# An antibody Fv against the nitrogen fixation protein NifW

Target, nitrogen fixation protein NifW: MSGLTIEQQLAEMKSVEELMLFFDISCESDFIKQHGSALIKRFSGNILIKKPIDWFDYRRCLKNAYCRIQRSLLPAGQRSACRGCTSCERR

Starting binder, an antibody Fv with each chain numbered sequentially from 1: VH: EVKLVESGGGLVQPGGSLRLSCATSGFTFSDYSMAWVRQPPGKALEWLAFILSKEYDYTTDYSASVKGRFTISRDNSQSILYLQMNTLRAEDSATYYCARTGDDDDYLAYWGQGTLVTVSA VL: QVLMTQTPLSLPVSLGDQASISCRSSQSEEKKSIFKGIEWYLQKPGQSPKLLIYKFSNRASGVPDRFSGSGSGTDFTLKISRVEAEDLGVYYCFQNYLNRYTFGGGTKLEIK

Predicted starting complex, target first:
Amino acid sequence: MSGLTIEQQLAEMKSVEELMLFFDISCESDFIKQHGSALIKRFSGNILIKKPIDWFDYRRCLKNAYCRIQRSLLPAGQRSACRGCTSCERR
Amino acid sequence: EVKLVESGGGLVQPGGSLRLSCATSGFTFSDYSMAWVRQPPGKALEWLAFILSKEYDYTTDYSASVKGRFTISRDNSQSILYLQMNTLRAEDSATYYCARTGDDDDYLAYWGQGTLVTVSA
Amino acid sequence: QVLMTQTPLSLPVSLGDQASISCRSSQSEEKKSIFKGIEWYLQKPGQSPKLLIYKFSNRASGVPDRFSGSGSGTDFTLKISRVEAEDLGVYYCFQNYLNRYTFGGGTKLEIK
Repeated sequence: MSGLTIEQQLAEMKSVEELMLFFDISCESDFIKQHGSALIKRFSGNILIKKPIDWFDYRRCLKNAYCRIQRSLLPAGQRSACRGCTSCERR
Repeated sequence: EVKLVESGGGLVQPGGSLRLSCATSGFTFSDYSMAWVRQPPGKALEWLAFILSKEYDYTTDYSASVKGRFTISRDNSQSILYLQMNTLRAEDSATYYCARTGDDDDYLAYWGQGTLVTVSA
Repeated sequence: QVLMTQTPLSLPVSLGDQASISCRSSQSEEKKSIFKGIEWYLQKPGQSPKLLIYKFSNRASGVPDRFSGSGSGTDFTLKISRVEAEDLGVYYCFQNYLNRYTFGGGTKLEIK
């Protein structure tokens, strides 16, 4: 298992919970239940844009997707509750 | 009612260029990803390219068979999808379909009627 | 590069028969991977393709429950419990994996 590439490990992911755990991103179960499909779609799109090569690059793609969705759930001036959204832009 | 209408097909010589259009109506165009799929006469469907919705910054990708020769694009103000085809070859002869994703912005839920491209000397 | 192999190429049936169409992916991936989707399309003679099944087994809107999709790993199946005349045409499987798309070669369902 530890010898698998990131791409091979993504191919074995069975749940969004497993994905978020793999990339060490805290996420509420209610978010996953309501927005998991949108998260996966945006993550997949970010992979195409950014062409990640290692765990950190992939993690940034996922964290950016997560943060983008969280912002879309809040009025523009009320982003203070989402700390992970702002940290996604720094590697 | 979702409607997709391809146009711009025709006869073209090898090495030539052609631009296909897909006029759309009945939905908010920028909310959906779009794809081009072709079918040579009597043969299987082949996915060519997609362009994602506004949510995903209209990101594009291509099949290996057309990458570098074809360009997918969209005019979101006019609700038109395009396929610019350069350096055309005989194997590019096919009916070309545009398709729109479903409500999950996944799978190809709606298809146009197609436009025929014939590449021959 | 993923190849999707469909069998049989032609499937002659009588109306009311069960029909089973197989599709095999060249890459071994989990059936229920959150990044993988298997779809089935029907193209009737002279028509554009129409979606039947998405994400392995979900029927698209308006698709009768006599259609069912199943499978795991690299092997996927579309079943039609009782074939009707409107079901005739060419069936294509389709794999979506991380926004990479591949059609199978098609299976023609026809009356014998």

Every structure and every gain, loss or tie described here is a computed estimate, not a measurement.

## VH CDR2 and CDR3 near Lys41 and Arg42

Problem 1: The parent sequence is always the best design so far, here the starting binder. VH Glu55 hydrogen-bonds to the target's Arg42 through its backbone, VH Gly102 has no steady contact, and VL Asn99 hydrogen-bonds to target Lys41 and packs against Leu48. Should VH glutamate 55 to aspartate, VH glycine 102 to proline and VL asparagine 99 to phenylalanine go into the affinity-maturation round?

Solution: Yes; together they are predicted to improve binding, and they become the new parent sequence. Asp55 forms a salt bridge with Arg42, Pro102 lightly touches Lys41, and Phe99 lies against Lys41 and Ser44. VH Tyr56 also gains contacts with Arg42 and Gly45. The pairing of opposite charges at Asp55 probably helps, though its share cannot be separated.

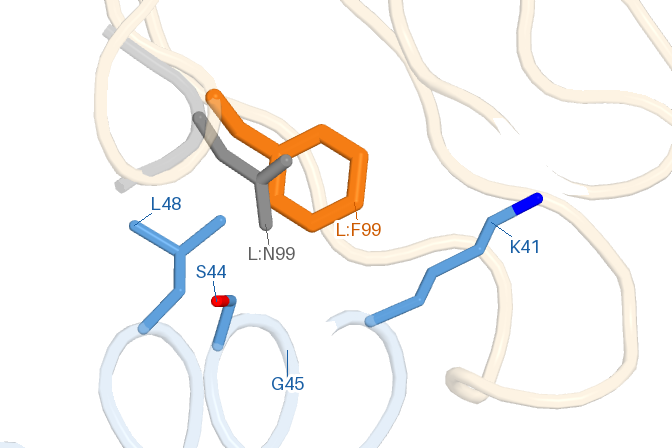
VL asparagine 99 to phenylalanine, with the old side chain gray, the new one orange and target residues Lys41, Ser44, Gly45 and Leu48 blue. Only one of the repeated predictions is pictured each time, with dashes for its possible hydrogen bonds; the text counts only contacts that most of the models share.

Problem 2: VH Leu52 makes slight contact with target Leu48, and VH Pro102 with Lys41. VL Phe35 packs among the target's Leu10, Leu19, Ile40 and Phe43, while VL Phe99 covers Lys41 and Ser44. Is the variant with VH leucine 52 to tyrosine, VH proline 102 to isoleucine, VL phenylalanine 35 to leucine and VL phenylalanine 99 to proline an upgrade or a downgrade?

Solution: A large downgrade, by prediction, so the parent sequence stays. The model finds no reliable placement for the variant, leaving no new contacts to read. Losing two aromatic rings may contribute, but the substitutions came together.

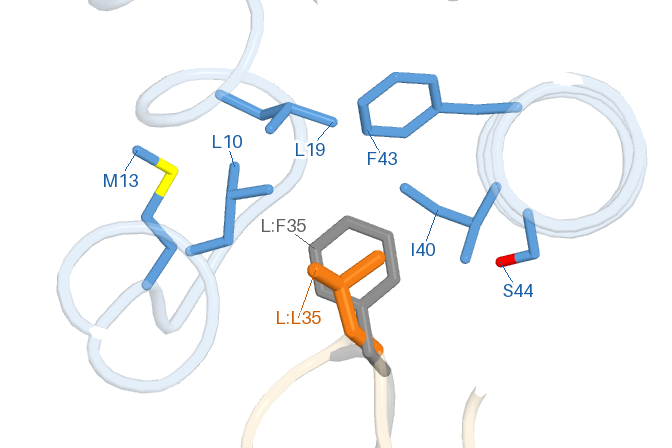
VL phenylalanine 35 to leucine, beside target residues Leu10, Met13, Leu19, Ile40, Phe43 and Ser44.

Problem 3: VH Phe50 rests on target Leu48, and VH Asp55 holds Arg42 by a salt bridge. VH Tyr56 hydrogen-bonds to the backbone of Lys41 and Arg42 and also packs against Gly45 and Ile49. VL Tyr97 hydrogen-bonds to the backbone of Ala11 and packs there. Do VH phenylalanine 50 to tryptophan, VH aspartate 55 to asparagine, VH tyrosine 56 to threonine and VL tyrosine 97 to serine weaken or strengthen the grip on the target?

Solution: They are expected to weaken it greatly; the parent sequence is kept. Again the modelled complex is too uncertain to give contacts. Asparagine has no charge to pair with Arg42, a likely part of the loss, but not one this trial isolates.

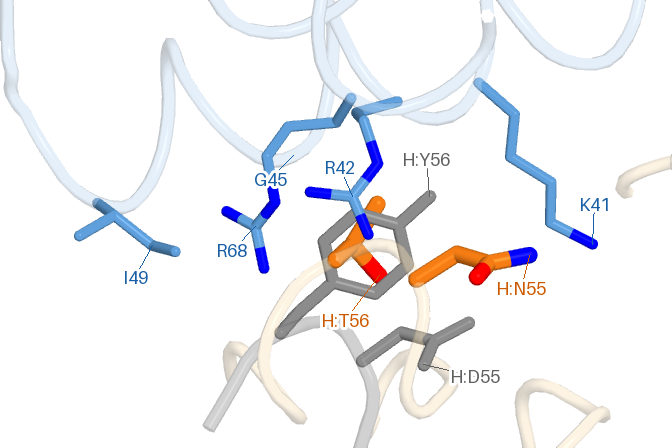
VH tyrosine 56 to threonine and aspartate 55 to asparagine, near target residues Lys41, Arg42, Gly45, Ile49 and Arg68.

Problem 4: VH Tyr56 has the contacts just described. VH Asp106 and VL Glu30 touch nothing steadily, and VL Lys32 lightly meets the target's Met13 and Lys14. Should VH tyrosine 56 to glutamine, VH aspartate 106 to asparagine, VL glutamate 30 to aspartate and VL lysine 32 to arginine go into the affinity-maturation round?

Solution: Yes; the set is predicted to bind better and becomes the parent sequence. Gln56 keeps a hydrogen bond to the backbone of Arg42, still packs against Gly45 and Ile49, and adds a hydrogen bond to Asn46. Asn106 lightly touches Lys41 and Ser44; Asp30 and Arg32 change little. Elsewhere, VH Thr101 gains a hydrogen bond to Lys41, and VH Leu52 and VL Phe99 reach Gly45. Polar glutamine plausibly suits polar Asn46.

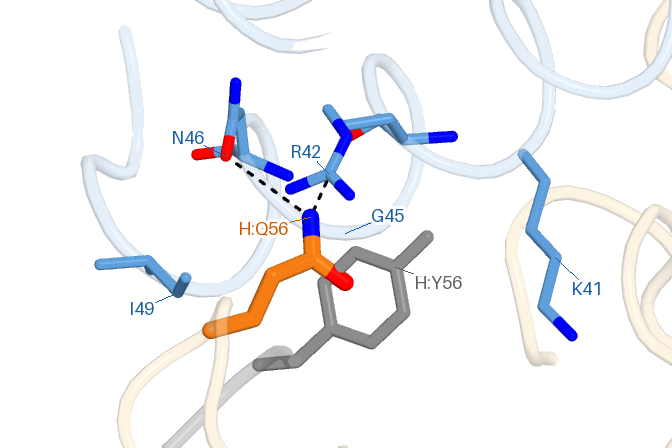
VH tyrosine 56 to glutamine, with target residues Lys41, Arg42, Gly45, Asn46 and Ile49.

## VL CDR1 and the nonpolar patch

Problem 5: VH Asp55 pairs with target Arg42, and VH Asp104 packs against Ser37 and Ala38. VL Ile34 shares a backbone hydrogen bond with Met13 and packs among Met13, Lys14, Ser15, Val16, Leu19 and Ile40. VL Arg100 has no steady contact. Is the variant with VH aspartate 55 to tyrosine, VH aspartate 104 to leucine, VL isoleucine 34 to valine and VL arginine 100 to aspartate an upgrade or a downgrade?

Solution: A downgrade, and a large one in the predictions; the parent sequence stands. No trustworthy binding arrangement emerges. Tyrosine cannot replace the negative charge facing Arg42, which may be one cause among several.

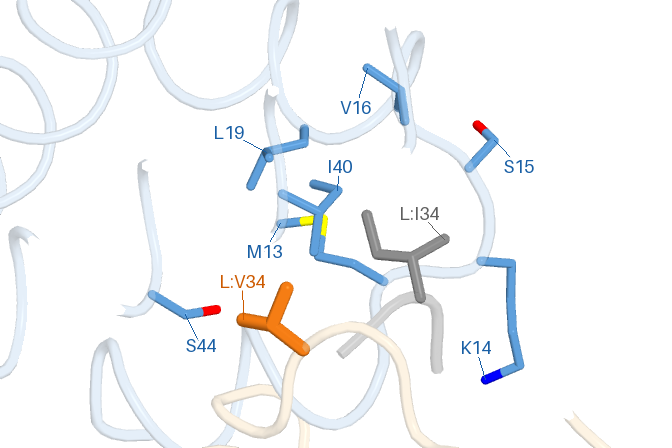
VL isoleucine 34 to valine, laid onto the earlier design's pose, with target residues Met13, Lys14, Ser15, Val16, Leu19, Ile40 and Ser44.

Problem 6: VH Leu52 packs against target Gly45. VL Lys31 forms a salt bridge with Glu12, and VL Phe35 sits among Leu10, Met13, Leu19, Ile40 and Phe43. Do VH leucine 52 to aspartate, VL lysine 31 to arginine and VL phenylalanine 35 to leucine weaken or strengthen the grip on the target?

Solution: The grip is predicted to be much weaker, so the substitutions are dropped. Asp52 only skims Gly45. Arg31 leaves Glu12 and lies near like-charged Lys14. Leu35 keeps Leu10, Ile40 and Phe43 but loses Met13 and Leu19, as might be expected of a smaller side chain. VL Ile34 and Tyr97 lose packing too, so the blame is shared.

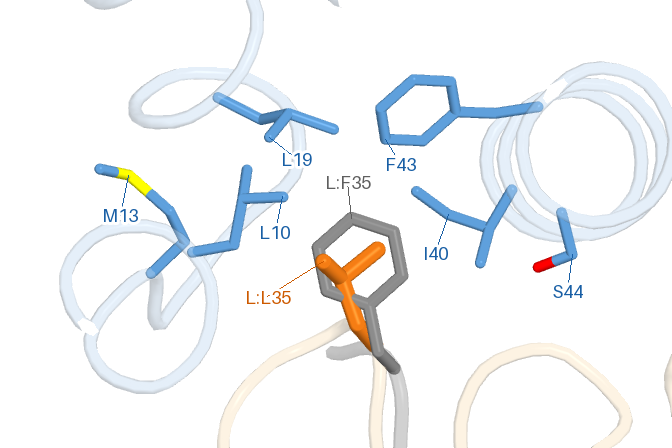
VL phenylalanine 35 to leucine, with target residues Leu10, Met13, Leu19, Ile40, Phe43 and Ser44.

Problem 7: VH Asp104 lies against target Ser37 and Ala38, and VL Tyr97 against Ala11. VL Ile34 and Phe35 fill the nonpolar patch as before. Should VH aspartate 104 to tryptophan, VL isoleucine 34 to phenylalanine, VL phenylalanine 35 to tyrosine and VL tyrosine 97 to arginine go into the affinity-maturation round?

Solution: No; binding is predicted to suffer badly, and the parent sequence is unchanged. The variant has no dependable modelled pose. Tyrosine at 35 would bring a polar hydroxyl to a largely nonpolar patch, a possible but unisolated cause.

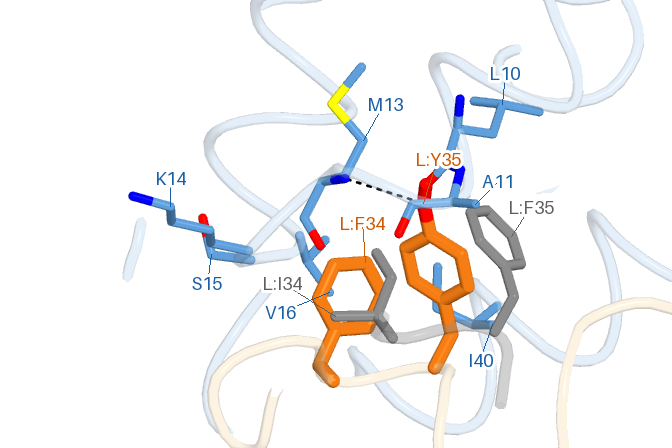
VL isoleucine 34 to phenylalanine and phenylalanine 35 to tyrosine, near target residues Leu10, Ala11, Met13, Lys14, Ser15, Val16 and Ile40.

Problem 8: VH Gln56 hydrogen-bonds to target Asn46 and the backbone of Arg42, and packs against Gly45 and Ile49. VH Thr59 packs against Ile49, VH Thr101 hydrogen-bonds to Lys41, and VL Ser33 rests on Ala11. Is the variant with VH glutamine 56 to asparagine, VH threonine 59 to methionine, VH threonine 101 to glutamine and VL serine 33 to methionine an upgrade or a downgrade?

Solution: A downgrade, predicted to be large; none of it is carried forward. Met59 and Gln101 keep their predecessors' contacts, but Asn56 loses its hydrogen bonds and Met33 has only loose contacts. Asparagine is shorter than glutamine, which may explain the loss at 56, though not necessarily the whole result.

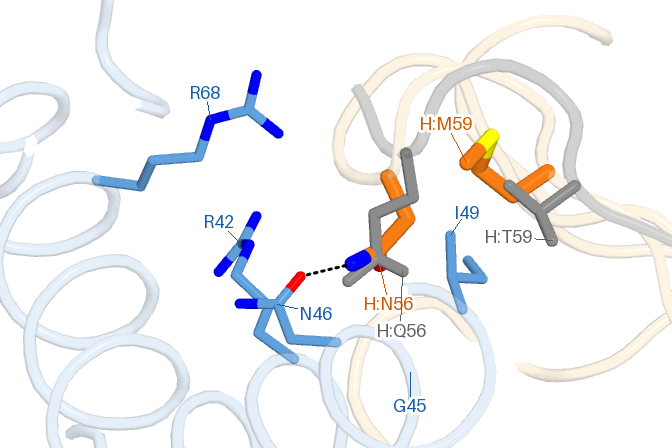
VH glutamine 56 to asparagine and threonine 59 to methionine, with target residues Arg42, Gly45, Asn46, Ile49 and Arg68.

Problem 9: VH Leu52 packs against target Gly45, VH Asp103 hydrogen-bonds to Lys41 through its backbone, VL Ile34 occupies the nonpolar patch, and VL Leu98 touches Ser44. Do VH leucine 52 to isoleucine, VH aspartate 103 to glutamate, VL isoleucine 34 to arginine and VL leucine 98 to tyrosine weaken or strengthen the grip on the target?

Solution: They are predicted to weaken it severely, and the parent sequence remains. The model offers no reliable contacts. A charged arginine probably fits poorly where isoleucine met mostly nonpolar residues, but other substitutions could also contribute.

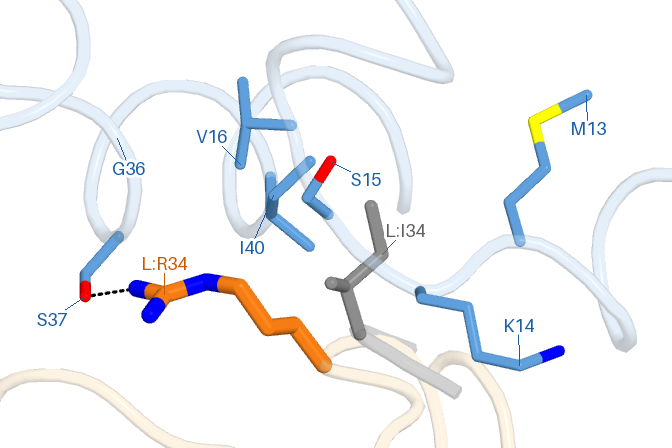
VL isoleucine 34 to arginine, near target residues Met13, Lys14, Ser15, Val16, Gly36, Ser37 and Ile40.

Problem 10: VL Ser33 packs against target Ala11, VL Phe35 against Leu10, Met13, Leu19, Ile40 and Phe43, and VL Leu98 against Ser44. Should VL serine 33 to threonine, VL phenylalanine 35 to isoleucine and VL leucine 98 to glutamine go into the affinity-maturation round?

Solution: No; a large loss of binding is predicted, and the parent sequence is retained. Thr33 keeps Ala11 and adds Glu12, but Ile35 holds only Leu10, and Gln98 makes only weak contacts. Isoleucine lacks the size and aromatic ring of phenylalanine, a likely contributor.

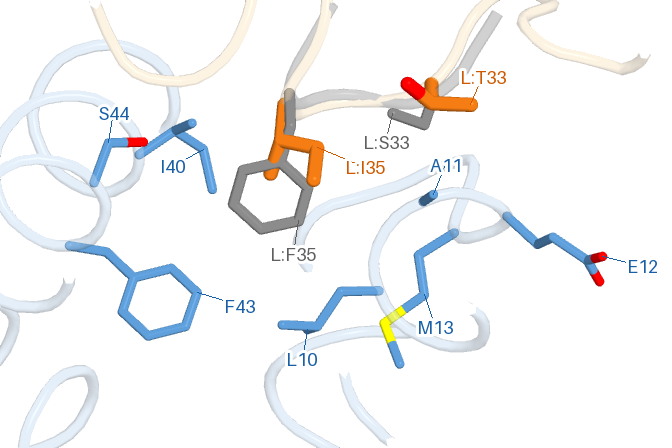
VL phenylalanine 35 to isoleucine and serine 33 to threonine, with target residues Leu10, Ala11, Glu12, Met13, Ile40, Phe43 and Ser44.

## VL CDR3 beside Ser44

Problem 11: VL Lys31 forms a salt bridge with target Glu12, VL Phe99 packs against Ser44 and Gly45, and VL Arg100 has no steady contact. Is the variant with VL lysine 31 to glycine, VL phenylalanine 99 to asparagine and VL arginine 100 to glutamine an upgrade or a downgrade?

Solution: Neither; it is predicted to be a sideways move, and the parent sequence is kept. Gly31 and Gln100 touch nothing steadily. Asn99 packs against Ser44 and hydrogen-bonds to its backbone, which may offset the lost aromatic contact.

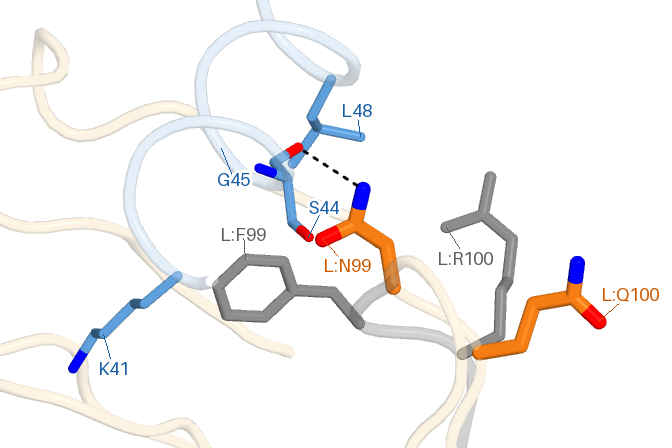
VL phenylalanine 99 to asparagine and arginine 100 to glutamine, near target residues Lys41, Ser44, Gly45 and Leu48.

Problem 12: VL Arg32 lightly touches target Met13 and Lys14, VL Ser33 packs against Ala11, and VL Arg100 is free of steady contacts. Do VL arginine 32 to isoleucine, VL serine 33 to threonine and VL arginine 100 to lysine weaken or strengthen the grip on the target?

Solution: They are predicted to weaken it, and the parent sequence stays. Ile32 gains a backbone hydrogen bond to Lys14, and Thr33 hydrogen-bonds to the backbone of Leu10 and Met13. VH Leu52 loses Gly45 and VL Tyr97 loses Ala11. With gains and losses mixed, the contacts do not clearly explain the result.

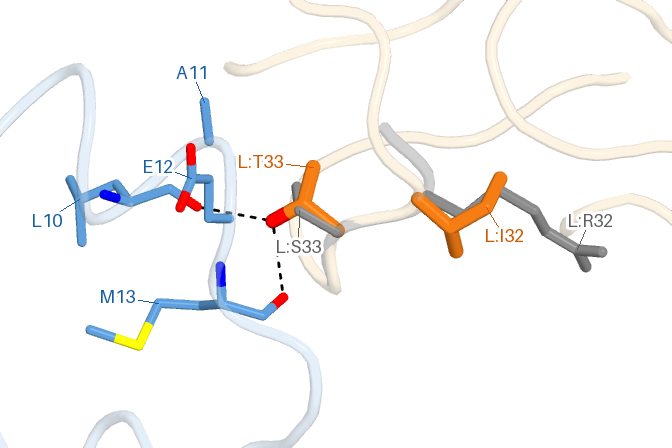
VL serine 33 to threonine and arginine 32 to isoleucine, with target residues Leu10, Ala11, Glu12 and Met13.

Problem 13: VL Ile34 sits in the nonpolar patch, VL Tyr97 packs against target Ala11, and VL Phe99 against Ser44 and Gly45. Should VL isoleucine 34 to leucine, VL tyrosine 97 to aspartate and VL phenylalanine 99 to threonine go into the affinity-maturation round?

Solution: No; the predicted loss is large, and the parent sequence is unchanged. Leu34 preserves all of isoleucine's listed contacts, while Asp97 and Thr99 make none that are steady. Losing both aromatic side chains is the likelier source of trouble.

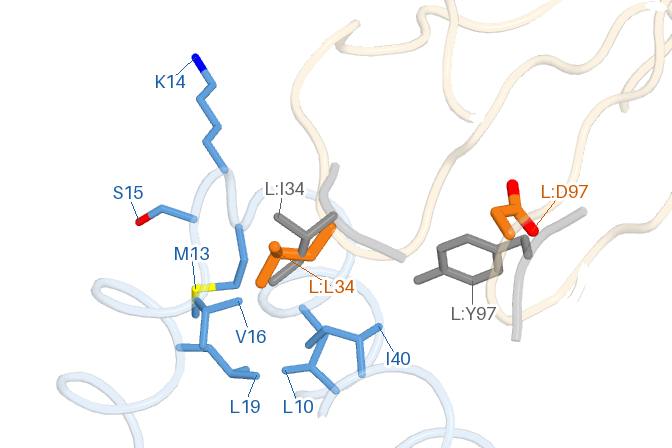
VL isoleucine 34 to leucine and tyrosine 97 to aspartate, near target residues Leu10, Met13, Lys14, Ser15, Val16, Leu19 and Ile40.

Problem 14: VH Gln56 bonds to target Asn46 and the backbone of Arg42, VH Asn106 lightly touches Lys41 and Ser44, and VL Phe99 covers Ser44 and Gly45. Is the variant with VH glutamine 56 to lysine, VH asparagine 106 to proline and VL phenylalanine 99 to leucine an upgrade or a downgrade?

Solution: A downgrade, again predicted to be large, so nothing is carried forward. Lys56 keeps its packing but loses the hydrogen bonds, Pro106 has no steady contact, and Leu99 shifts to Leu48. New contacts with Glu7 from VL Tyr97 and Arg100 do not rescue the prediction. A positive lysine near Arg42 may be unfavorable.

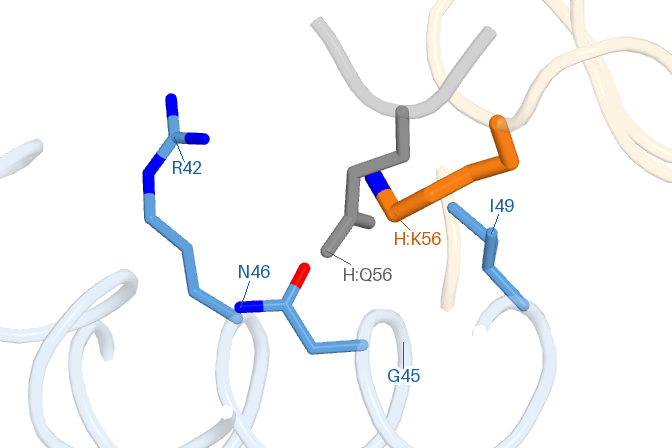
VH glutamine 56 to lysine, with target residues Arg42, Gly45, Asn46 and Ile49.

## Both chains, from Glu12 to Lys41

Problem 15: VH Asp104 packs against target Ser37 and Ala38, VL Ser33 against Ala11, and VL Leu98 against Ser44. Do VH aspartate 104 to methionine, VL serine 33 to valine and VL leucine 98 to phenylalanine weaken or strengthen the grip on the target?

Solution: They are predicted to weaken it greatly; the parent sequence stands. Met104 keeps only Ala38, Val33 moves from Ala11 to Glu12, and Phe98 adds Ile47. VH Gln56 also loses its bond to Asn46. Nonpolar valine against charged Glu12 looks like a poor match, though it is only one of the changes.

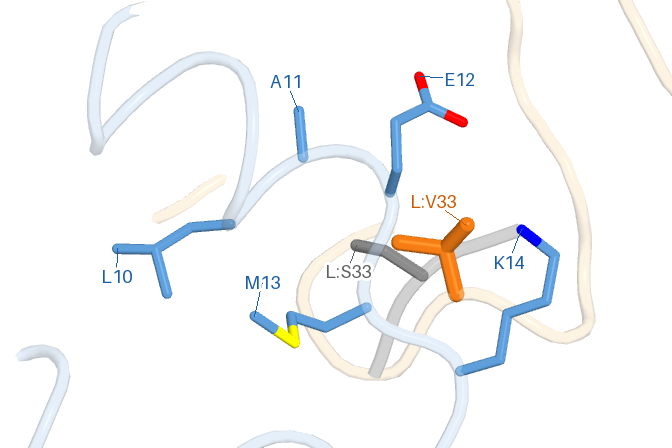
VL serine 33 to valine, near target residues Leu10, Ala11, Glu12, Met13 and Lys14.

Problem 16: VH Tyr58 has no steady contact, VH Thr101 hydrogen-bonds to target Lys41, and VL Lys31 forms a salt bridge with Glu12. Should VH tyrosine 58 to aspartate, VH threonine 101 to asparagine and VL lysine 31 to glutamate go into the affinity-maturation round?

Solution: Yes; improved binding is predicted, and this variant becomes the parent sequence. Asp58 and Glu31 make no steady contact, while Asn101 packs against Lys41 instead of hydrogen-bonding to it. These contacts do not explain the gain.

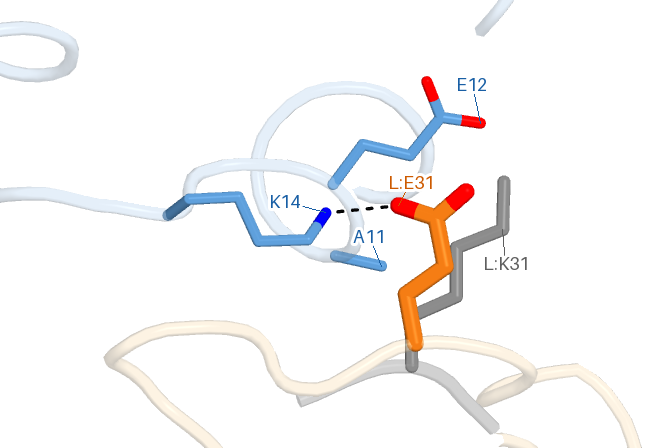
VL lysine 31 to glutamate, with target residues Ala11, Glu12 and Lys14.

Problem 17: VH Asp55 now forms salt bridges with target Arg42 and Arg68. VH Asn106 lightly touches Lys41 and Ser44, and VL Phe35 fills the patch of Leu10, Met13, Leu19, Ile40 and Phe43. Is the variant with VH aspartate 55 to glutamate, VH asparagine 106 to arginine and VL phenylalanine 35 to alanine an upgrade or a downgrade?

Solution: A downgrade, predicted to be large, and the parent sequence is kept. Glu55 retains both salt bridges and Arg106 packs against Lys41, but Ala35 has no steady contact. Alanine is probably too small to fill phenylalanine's place.

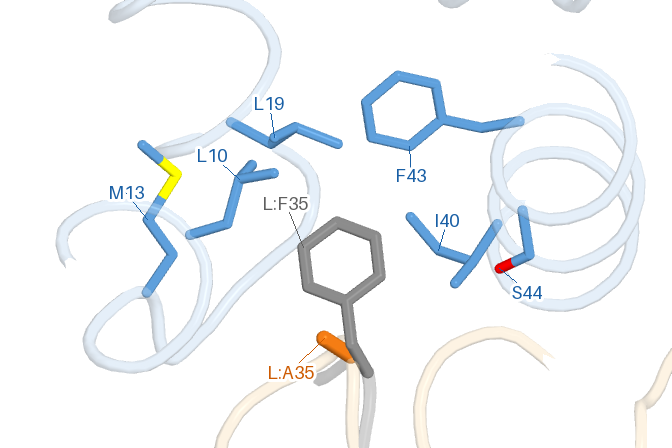
VL phenylalanine 35 to alanine, near target residues Leu10, Met13, Leu19, Ile40, Phe43 and Ser44.

## What this target wants from a binder

The overall best is the variant from trial 16, predicted to bind far better than the starting binder, with moderate confidence in its modelled interface.

Final binder: VH: EVKLVESGGGLVQPGGSLRLSCATSGFTFSDYSMAWVRQPPGKALEWLAFILSKDQDDTTDYSASVKGRFTISRDNSQSILYLQMNTLRAEDSATYYCARNPDDDNYLAYWGQGTLVTVSA VL: QVLMTQTPLSLPVSLGDQASISCRSSQSEDERSIFKGIEWYLQKPGQSPKLLIYKFSNRASGVPDRFSGSGSGTDFTLKISRVEAEDLGVYYCFQNYLFRYTFGGGTKLEIK

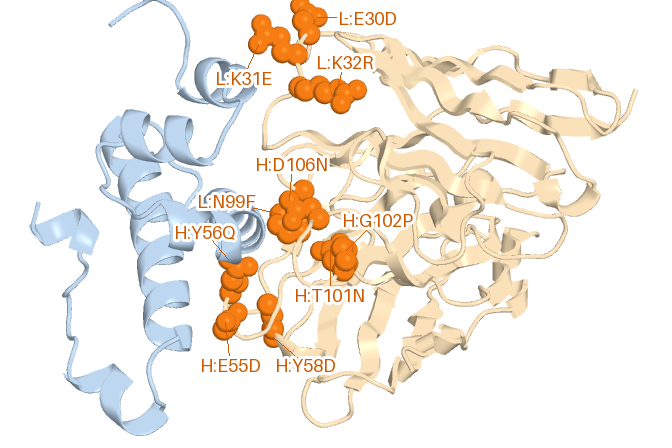
The whole final complex, with the target pale blue, the binder pale orange and side chains that differ from the start shown as orange spheres.

The predictions favor a nonpolar anchor from VL CDR1. Phe35 should stay large and aromatic without added polarity: leucine, isoleucine, alanine and tyrosine all appear in strongly losing trials. Ile34 is best left alone, although leucine kept its contacts and may not be at fault. VL Ser33 and Tyr97, both near Ala11, also have no successful replacement.

On the VH side, position 55 wants a negative charge facing Arg42 and Arg68. Aspartate is favored; glutamate kept the salt bridges, so its losing trial does not condemn it. Position 56 wants glutamine, whose reach and polarity suit Asn46 and the backbone of Arg42; threonine, asparagine and lysine all sit in losing sets. Leu52 and Asp104 are also safest unchanged.

VL position 99 accepts phenylalanine or perhaps asparagine beside Ser44, while proline, threonine and leucine fared badly in company. VL position 31 seems more tolerant, since the salt bridge to Glu12 can go without a predicted loss. Avoid shrinking the aromatic anchor, placing charge in the nonpolar patch, or adding positive charge near Arg42. Because every trial combined substitutions, these remain leanings, not proofs.